# Pairing a Strand and Covering a Greasy Patch

How does a small protein hold on to a surface that is both polar and greasy? The edge of a β-strand offers backbone groups that need precisely placed hydrogen-bond partners, while the hydrophobic side chains beside it need a cover of matching shape. That was the problem posed by our target, a 3'-5' exonuclease domain-containing protein from Pentapetalae.

The target sequence, possibly a single domain: MLSKYSGRQTVVGLDNEWKPTFSSYTSNKSATLQLCIDNTCLIVQLFYLDEIPQTLKNFLANPNFTFVGVEVGEDILKLKNEYGLVCTSQVDIRDVAKTKWPGRFSRPGLKDLANEICGIYMPKPKHVCQSNWEAQVEYACIDAYASYKIGHKLLIEN

Our starting minibinder, 80 residues long: MKRIVIPLPKNGNVDEPVEQTIELSEDDELVLIVNFDKKGNISSIELYKYNKKTGRRKLIARREKAASIIDIWLALVKSS

A model of the two together, with the target as the first chain:
């Protein structure tokens, strides 16, 4: 399994969020990228960077890190299209969960997987006011964390 | 959950360092200090452990040129 790579494979929860506005359809560019390992989350304010740090590019492209999330390939495709960022290794944790327990899940979301697999309750975003992107960043760290915990459990612990 | 933000120059002022505090416990915190070059890229990063009871600050790590908050983040992960 991934852990038999002698510390070469590290699971990283990945999520990206964009600034919600009434014109969000025209500004669908990812605004932040959240990366989580264990209980430590790194937040990158992509929209506000003039240049993407080479160290971030190198980190995402490093095959020793496996980026996980629900439909994470769509997030990764947006990062590539919008910022030229390439993730070399990725795993959709919904797909892994459905393979591991056939028939148990229909079309689970992140909240369902976090609760069922890890016993984690994910609160609703503060939600009724989606125009506050700072609150969305705070909730997006929760998403990256949940993705990490699920991915770690599925890929590392069994 | 510890949160680390890759900072931007405050109000576009590249001469002013940006500081972040990360709580570790009731007694200890980490203080991350980031300096910028004239283009607004990170030129150096310093990480201190600060004891809130004694007021003492100990340098844990310093990075220069191509400074990587990613490397600091990964070091914190490995130390926990």
């Amino acid at each position: 399994m991934l852990s038999k790579y002698s510390g070469r494979q590290t699971v990283v929860g990945l999520d990206n969020e964009w600034k919600p506005t009434f014109s969000s359809y025209t500004s669908n560019k990812s605004a932040t990228l959240q990366l989580c390992i264990d209980n430590t989350c790194l937040i990158v304010q992509l929209f506000y960077l003039d240049e993407i740090p080479q160290t971030l590019k190198n980190f995402l492209a490093n095959p020793n890190f496996t980026f996980v999330g629900v439909e994470v390939g769509e997030d990764i495709l947006k990062l590539k299209n919008e910022y030229g960022l390439v993730c070399t290794s990725q795993v959709d944790i919904r797909d892994v969960a459905k393979t591991k327990w056939p028939g148990r899940f229909s079309r689970p979301g992140l909240k369902d997987l976090a609760n069922e697999i890890c016993g984690i309750y994910m609160p609703k975003p503060k939600h009724v006011c989606q125009s506050n992107w700072e609150a969305q960043v705070e909730y997006a760290c929760i998403d990256a964390y949940a993705s990490y915990k699920i991915g770690h459990k599925l890929l590392i612990e069994n | 959950m510890k949160r680390i933000v890759i900072p931007l120059p405050k109000n576009g002022n590249v001469d002013e360092p940006v500081e972040q505090t990360i709580e570790l416990s009731e007694d200890d915190e980490l203080v991350l200090i980031v300096n910028f070059d004239k283009k607004g890229n990170i030129s150096s990063i310093e990480l201190y452990k600060y004891n809130k009871k004694t007021g003492r600050r100990k340098l844990i790590a310093r990075r220069e040129k191509a400074a990587s908050i990613i490397d600091i983040w990964l070091a914190l992960v490995k130390s926990s």

Every structure and verdict here came from computation, and no affinity was measured.

At the outset, the binder's first strand paired with the target's backbone: Lys2, Ile4 and Ile6 hydrogen-bonded along target Asn39, Cys41 and Ile43. A binder helix laid Ile70, Trp73, Leu74 and Val77 over a patch that included target Ile37, Leu42 and Phe59. A script chose substitutions in the binder, and each candidate faced the incumbent, the best design so far.

## Candidate 1

We began with p.Ile6Trp, which ranked higher than the starting design. This loop residue kept its backbone hydrogen bond to target Ile43, gave up contact with Val44 and gained a backbone bond to Gln45. Next door, binder Pro7 engaged target Gln45 and Tyr48, while binder Leu8 left Tyr48. The benefit may therefore have come from a repositioned backbone. Trp6 was carried forward.

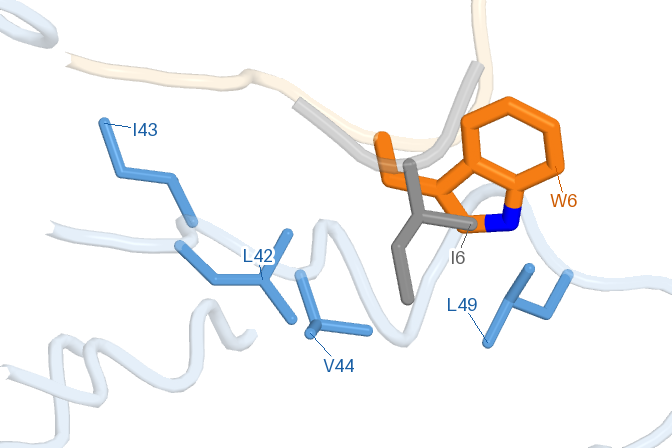
Here is p.Ile6Trp, old side chain gray and new orange, with target Leu42, Ile43, Val44 and Leu49 in blue. These views use one predicted model apiece and draw its polar contacts as dashes; some don't hold up in repeat predictions, and the text doesn't count them.

## Candidate 2

With p.Trp73Phe, the design scored below the incumbent. The smaller ring on the helix still reached target Ile37, Thr40 and Leu42 and added Cys41, but lost Leu35, Cys36 and Phe59. Lacking an indole NH, it also surrendered the hydrogen bond to Thr40's backbone. In this background, those losses apparently outweighed binder Trp6's new contacts with target Val44, Leu49 and Pro53. Trp73 stayed.

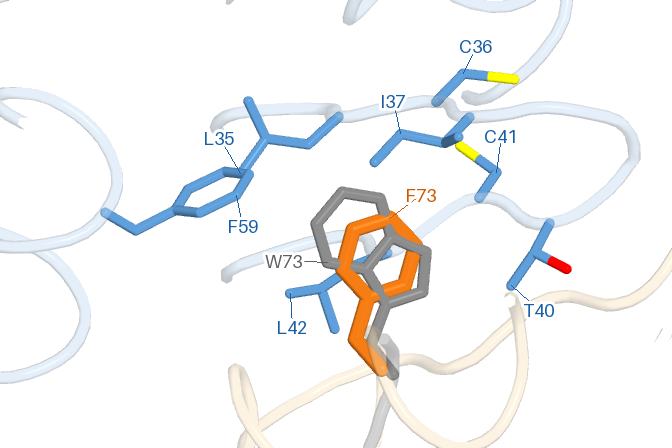
The p.Trp73Phe substitution appears beside target Leu35, Ile37, Thr40, Leu42 and Phe59.

## Candidate 3

Together, p.Ile4Leu, p.Trp6Leu and p.Asn13Asp ranked far lower. The binder could no longer be placed reliably. Ile4 and Trp6 had paired with the target strand, whereas Asn13 had no lasting contact. Leucine favors strands less than isoleucine does, which perhaps weakened the pairing, but no single substitution could be blamed.

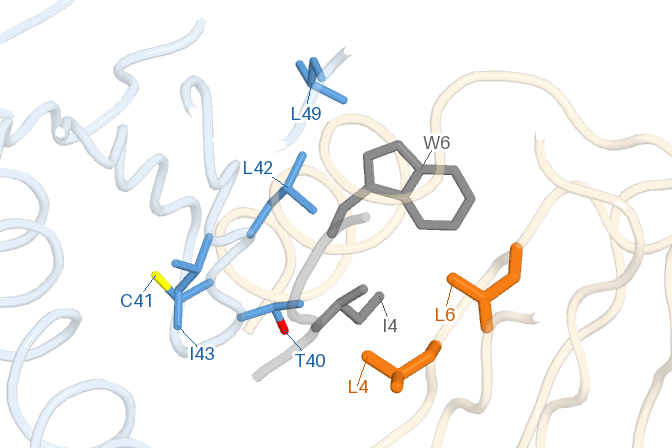
Laid onto the incumbent's pose, p.Trp6Leu and p.Ile4Leu appear near target Cys41, Leu42, Ile43 and Leu49.

## Candidate 4

Next came p.Arg3Ile, p.Pro7Val and p.Leu74Thr, a combination predicted to bind far worse. Previously, Arg3 had touched target Cys141, Pro7 had met target Gln45, Tyr48 and Leu49, and Leu74 had leaned on target Phe59. Now no convincing complex emerged. A looser loop, or a polar threonine facing an aromatic ring, may have contributed.

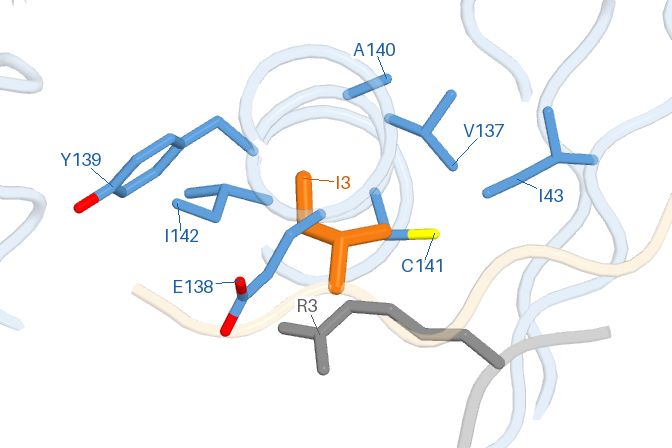
On the incumbent's pose, p.Arg3Ile is shown with target Ile43, Val137, Glu138 and Cys141.

## Candidate 5

The candidate carrying p.Lys2Glu, p.Trp6Leu and p.Ile70Leu scored far below the incumbent. Its position on the target was uncertain. Lys2 and Trp6 had held opposite ends of the backbone pairing, and Ile70 had covered target Leu56 and Phe59. Charge, size and branching all changed at once, so the cause stayed open.

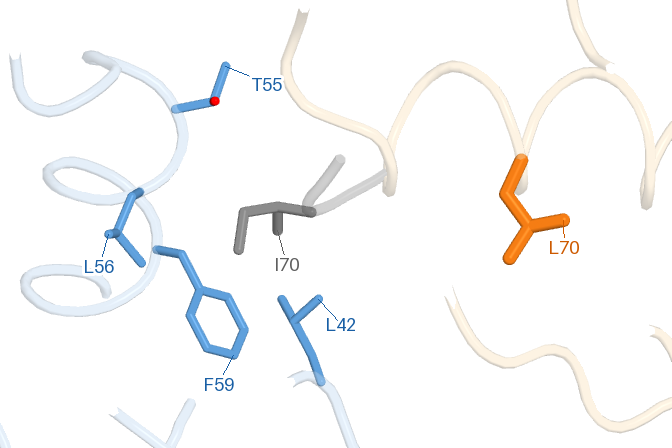
Target Leu42, Thr55, Leu56 and Phe59 accompany p.Ile70Leu, overlaid on the incumbent's pose.

## Candidate 6

What about p.Met1Val, p.Ile4Tyr and p.Trp73Gln? They ranked far lower, with no dependable binding arrangement. Met1 had rested against target Cys141 and Tyr145, and Ile4 against target Leu42. Putting polar glutamine where Trp73 had covered the hydrophobic patch was a plausible cost, though it was not tested alone.

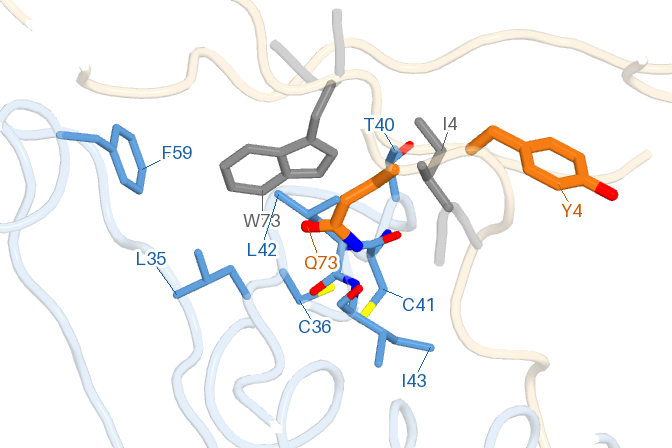
Superimposed on the incumbent's pose, p.Trp73Gln and p.Ile4Tyr appear with target Leu35, Thr40, Leu42 and Phe59.

## Candidate 7

With p.Ile4Lys alone, the design was predicted to bind far worse. Ile4 had bonded to the backbone of target Cys41 and Ile43 while its side chain met Leu42; the lysine version found no clear seat. Lysine has the same backbone groups, so I would infer that the branched, hydrophobic side chain mattered.

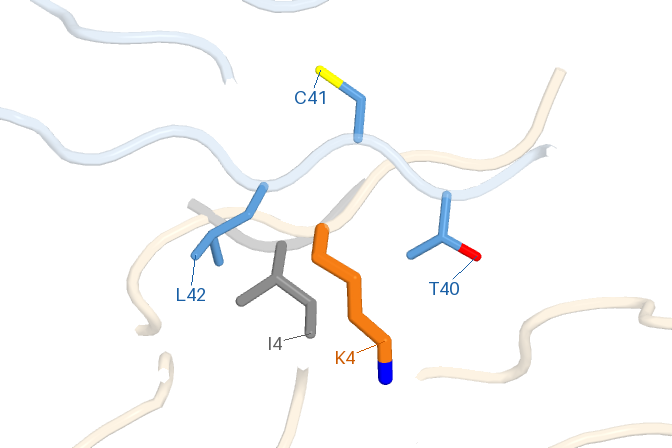
This view shows p.Ile4Lys with target Thr40, Cys41 and Leu42.

## Candidate 8

The trio p.Val5Leu, p.Ile69Val and p.Val77Leu scored far below the incumbent. Val5 had contacted target Ile43 and Gln45, Ile69 had grazed target Leu42, and Val77 had met target Ile37 and Thr40. All remained hydrophobic, yet the docking became unreliable, hinting that shape mattered as well as greasiness.

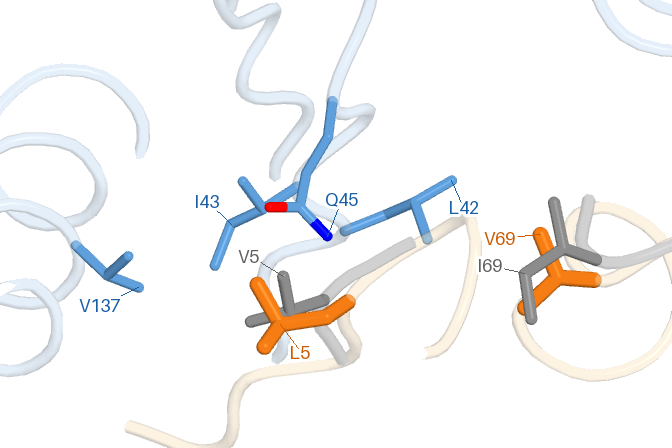
Both p.Val5Leu and p.Ile69Val are drawn with target Leu42, Ile43, Gln45 and Val137.

## Candidate 9

Combining p.Arg3Lys, p.Ile70Lys and p.Ser80Ile gave a design that ranked far lower. No trustworthy interface was modelled. Position 3, near target Cys141, kept its charge, and Ser80 had only brushed target Thr40. My suspicion fell on the new charge at position 70, facing target Leu56 and Phe59, but nothing isolated it.

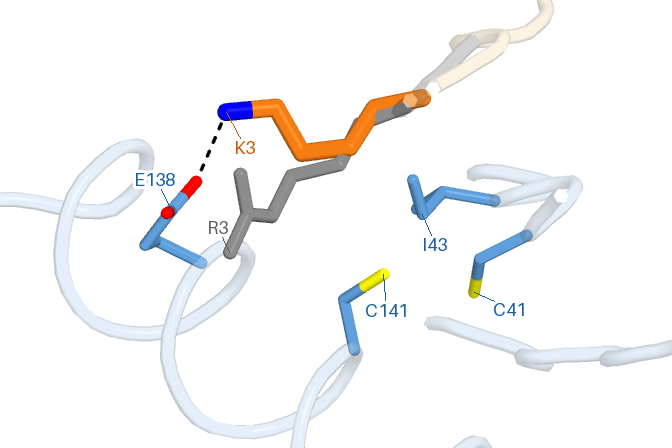
Here p.Arg3Lys appears among target Cys41, Ile43, Glu138 and Cys141.

## Candidate 10

With p.Met1Phe, p.Ile70Val and p.Val77Thr, predicted binding was far worse. Yet Phe1 retained target Cys141 and Tyr145 and added Asn39 and Ile142. Val70 and Thr77 kept their predecessors' partners, and binder Ile69 settled against target Leu42. The contacts did not explain this result.

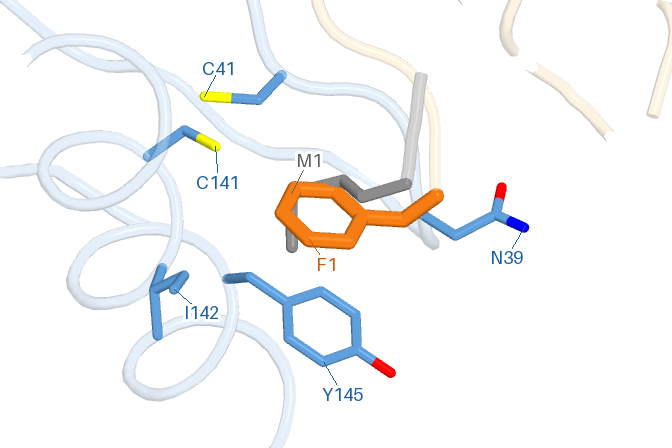
Target Asn39, Cys141, Ile142 and Tyr145 are shown around p.Met1Phe.

## Candidate 11

Then p.Trp6Ile, p.Trp73Leu and p.Leu74Val scored far below the incumbent, leaving the binder's placement unresolved. Position 6 simply returned to its starting residue, while the helix side chains that had reached target Phe59 both shrank. Thinner coverage of that patch was one possible explanation.

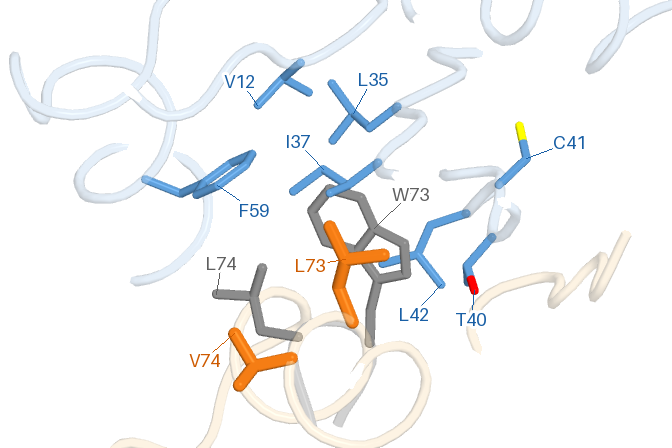
The substitutions p.Trp73Leu and p.Leu74Val appear with target Leu35, Ile37, Leu42 and Phe59.

## Candidate 12

Together, p.Trp6Phe, p.Val14Pro and p.Trp73Phe ranked far higher. Phe6 kept the backbone bond to target Ile43 and nestled against Val44, Leu49 and Pro53, nonpolar partners well suited to a phenyl ring. Hydrogen bonds from binder positions 6 and 7 to target Gln45 disappeared, as did that from binder Ser68 to target Thr55.

Notice that Phe73 made the same contacts as in candidate 2, where it ranked lower. Its companions presumably made the difference, through Phe6's fit or through loop stiffening by Pro14, which had no steady hold on the target. We could not separate these effects. All three substitutions entered the new incumbent.

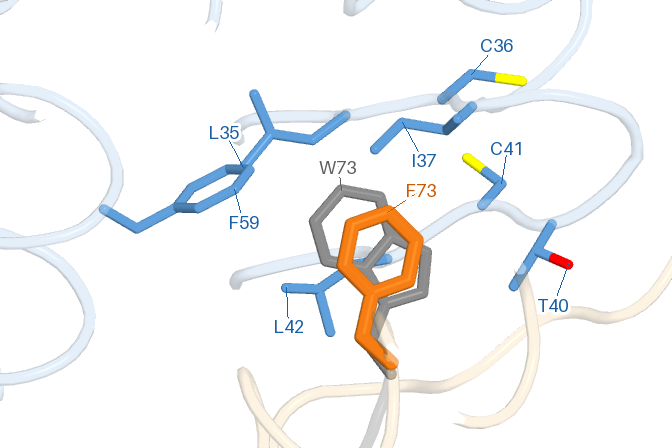
Here p.Trp73Phe is drawn beside target Ile37, Thr40, Cys41 and Leu42.

## Candidate 13

The design bearing p.Phe6His, p.Leu76Asp and p.Val77Arg was predicted to bind far worse. It yielded no credible bound structure. A more polar ring replaced the one facing target Val44, Leu49 and Pro53, and charges arrived on the helix near target Ile37 and Thr40. The cost of stripping water from such groups may have contributed.

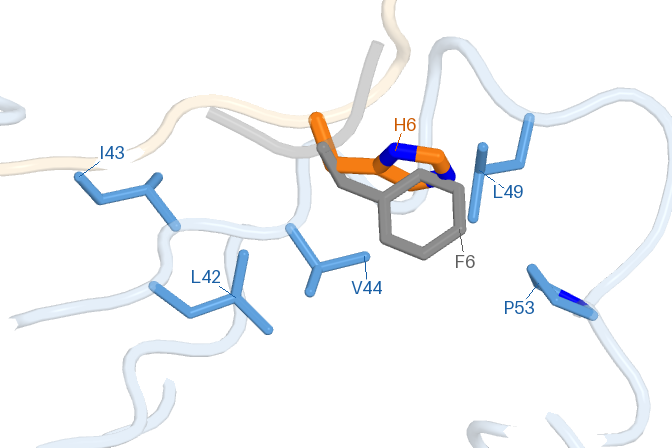
This close-up shows p.Phe6His with target Val44, Leu49 and Pro53.

## Candidate 14

On its own, p.Glu64Lys scored far below the incumbent. This loop residue had no persistent target contact, yet reversing its charge left the complex in doubt. The contacts offered no explanation; an effect on the binder's own fold was only a guess.

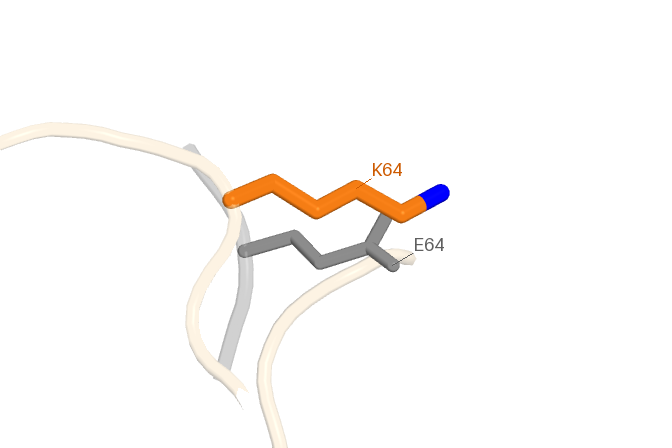
Laid onto the incumbent's pose, p.Glu64Lys has no target residue near enough to draw.

## Candidate 15

How did p.Arg3Ile, p.Leu8Val and p.Phe73Ala fare? They ranked far lower, without a settled orientation. Arg3 had met target Glu138 and Cys141, and Leu8 had met target Gln45, Tyr48 and Leu49. Alanine removed the ring covering target Ile37 and Leu42, a likely cost, though entangled with the other changes.

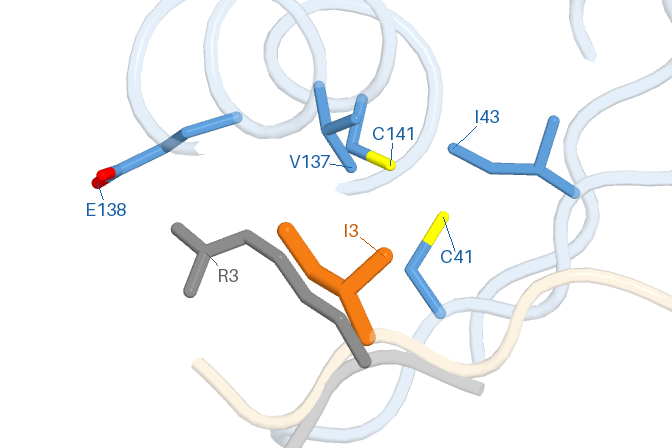
Target Ile43, Val137, Glu138 and Cys141 frame p.Arg3Ile.

## Candidate 16

The p.Phe73Ile candidate was predicted to bind far worse. Phenylalanine had spanned target Ile37, Thr40, Cys41 and Leu42; isoleucine reached only Ile37. Binder Val5, Ile70 and Val77 also lost target Val137, Leu56 and Thr40, respectively, although binder Met1 gained contacts. This spot seemed to need the breadth of a ring.

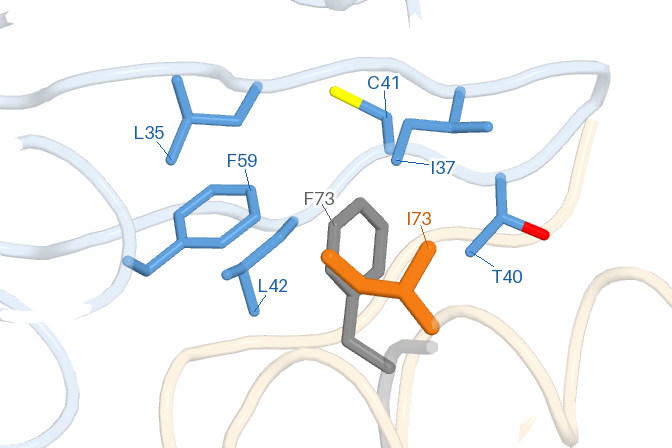
We see p.Phe73Ile alongside target Ile37, Thr40, Cys41 and Leu42.

## Candidate 17

The combination of p.Leu24Arg, p.Arg56Lys and p.Ser80Asn scored above the incumbent. None of these positions had consistently touched the target. Now Arg24, on the second strand, formed a salt bridge with target Glu134, and terminal Asn80 hydrogen-bonded to target Asp38 and Thr40. Lys56 stayed out of the interface, while binder Met1 exchanged target Cys141 for Asn39. The new polar contacts plausibly helped, though neither was tested separately. All three substitutions were kept.

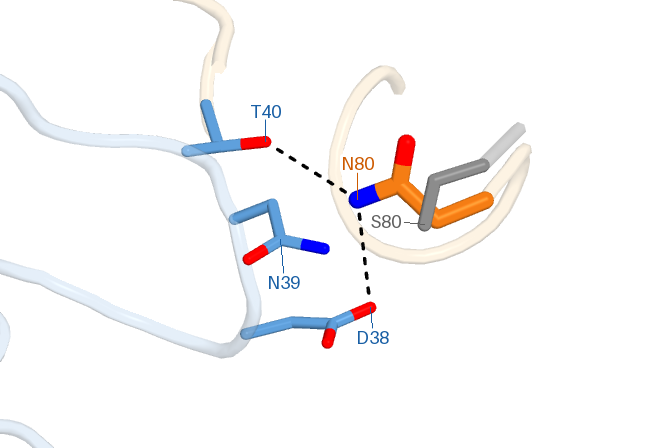
Here p.Ser80Asn appears with target Asp38, Asn39 and Thr40.

## What this target wanted

That candidate was the best overall, ranking far higher than the start.

Its sequence: MKRIVFPLPKNGNPDEPVEQTIERSEDDELVLIVNFDKKGNISSIELYKYNKKTGKRKLIARREKAASIIDIFLALVKSN

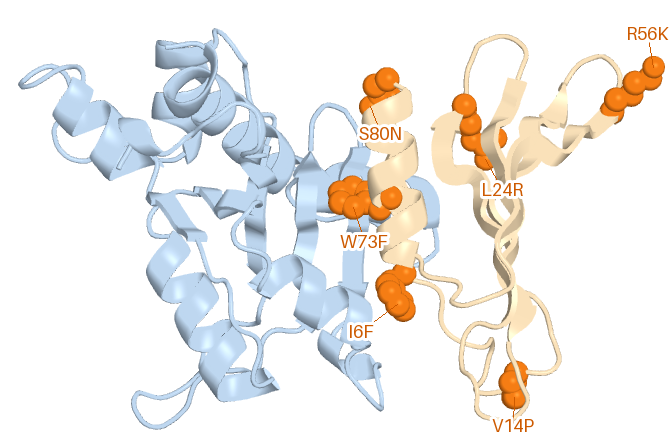
The whole final complex shows the target in pale blue, the binder in pale orange and side chains that differ from the start as orange spheres.

So what should you take home? The predictions favored a binder whose positions 2, 4 and 6 paired with the target's backbone. They favored branched, hydrophobic isoleucine at 4, and the best design placed phenylalanine at 6 against target Val44, Leu49 and Pro53.

On the helix, they favored an aromatic ring at 73, flanked by hydrophobic Ile70, Leu74 and Val77. Tryptophan beat phenylalanine there in the direct comparison, although the best design carried phenylalanine. Around that core, binder Arg24 and Asn80 supplied polar partners for target Glu134 and Asp38, with support only as part of a group.

The clearest things to avoid were lysine at 4, isoleucine at 73 and, for unexplained reasons, lysine at 64. More tentatively, the predictions favored keeping the helix's contact face bulky and nonpolar, and leaving charged side chains to the rim, where the target could offer them a partner.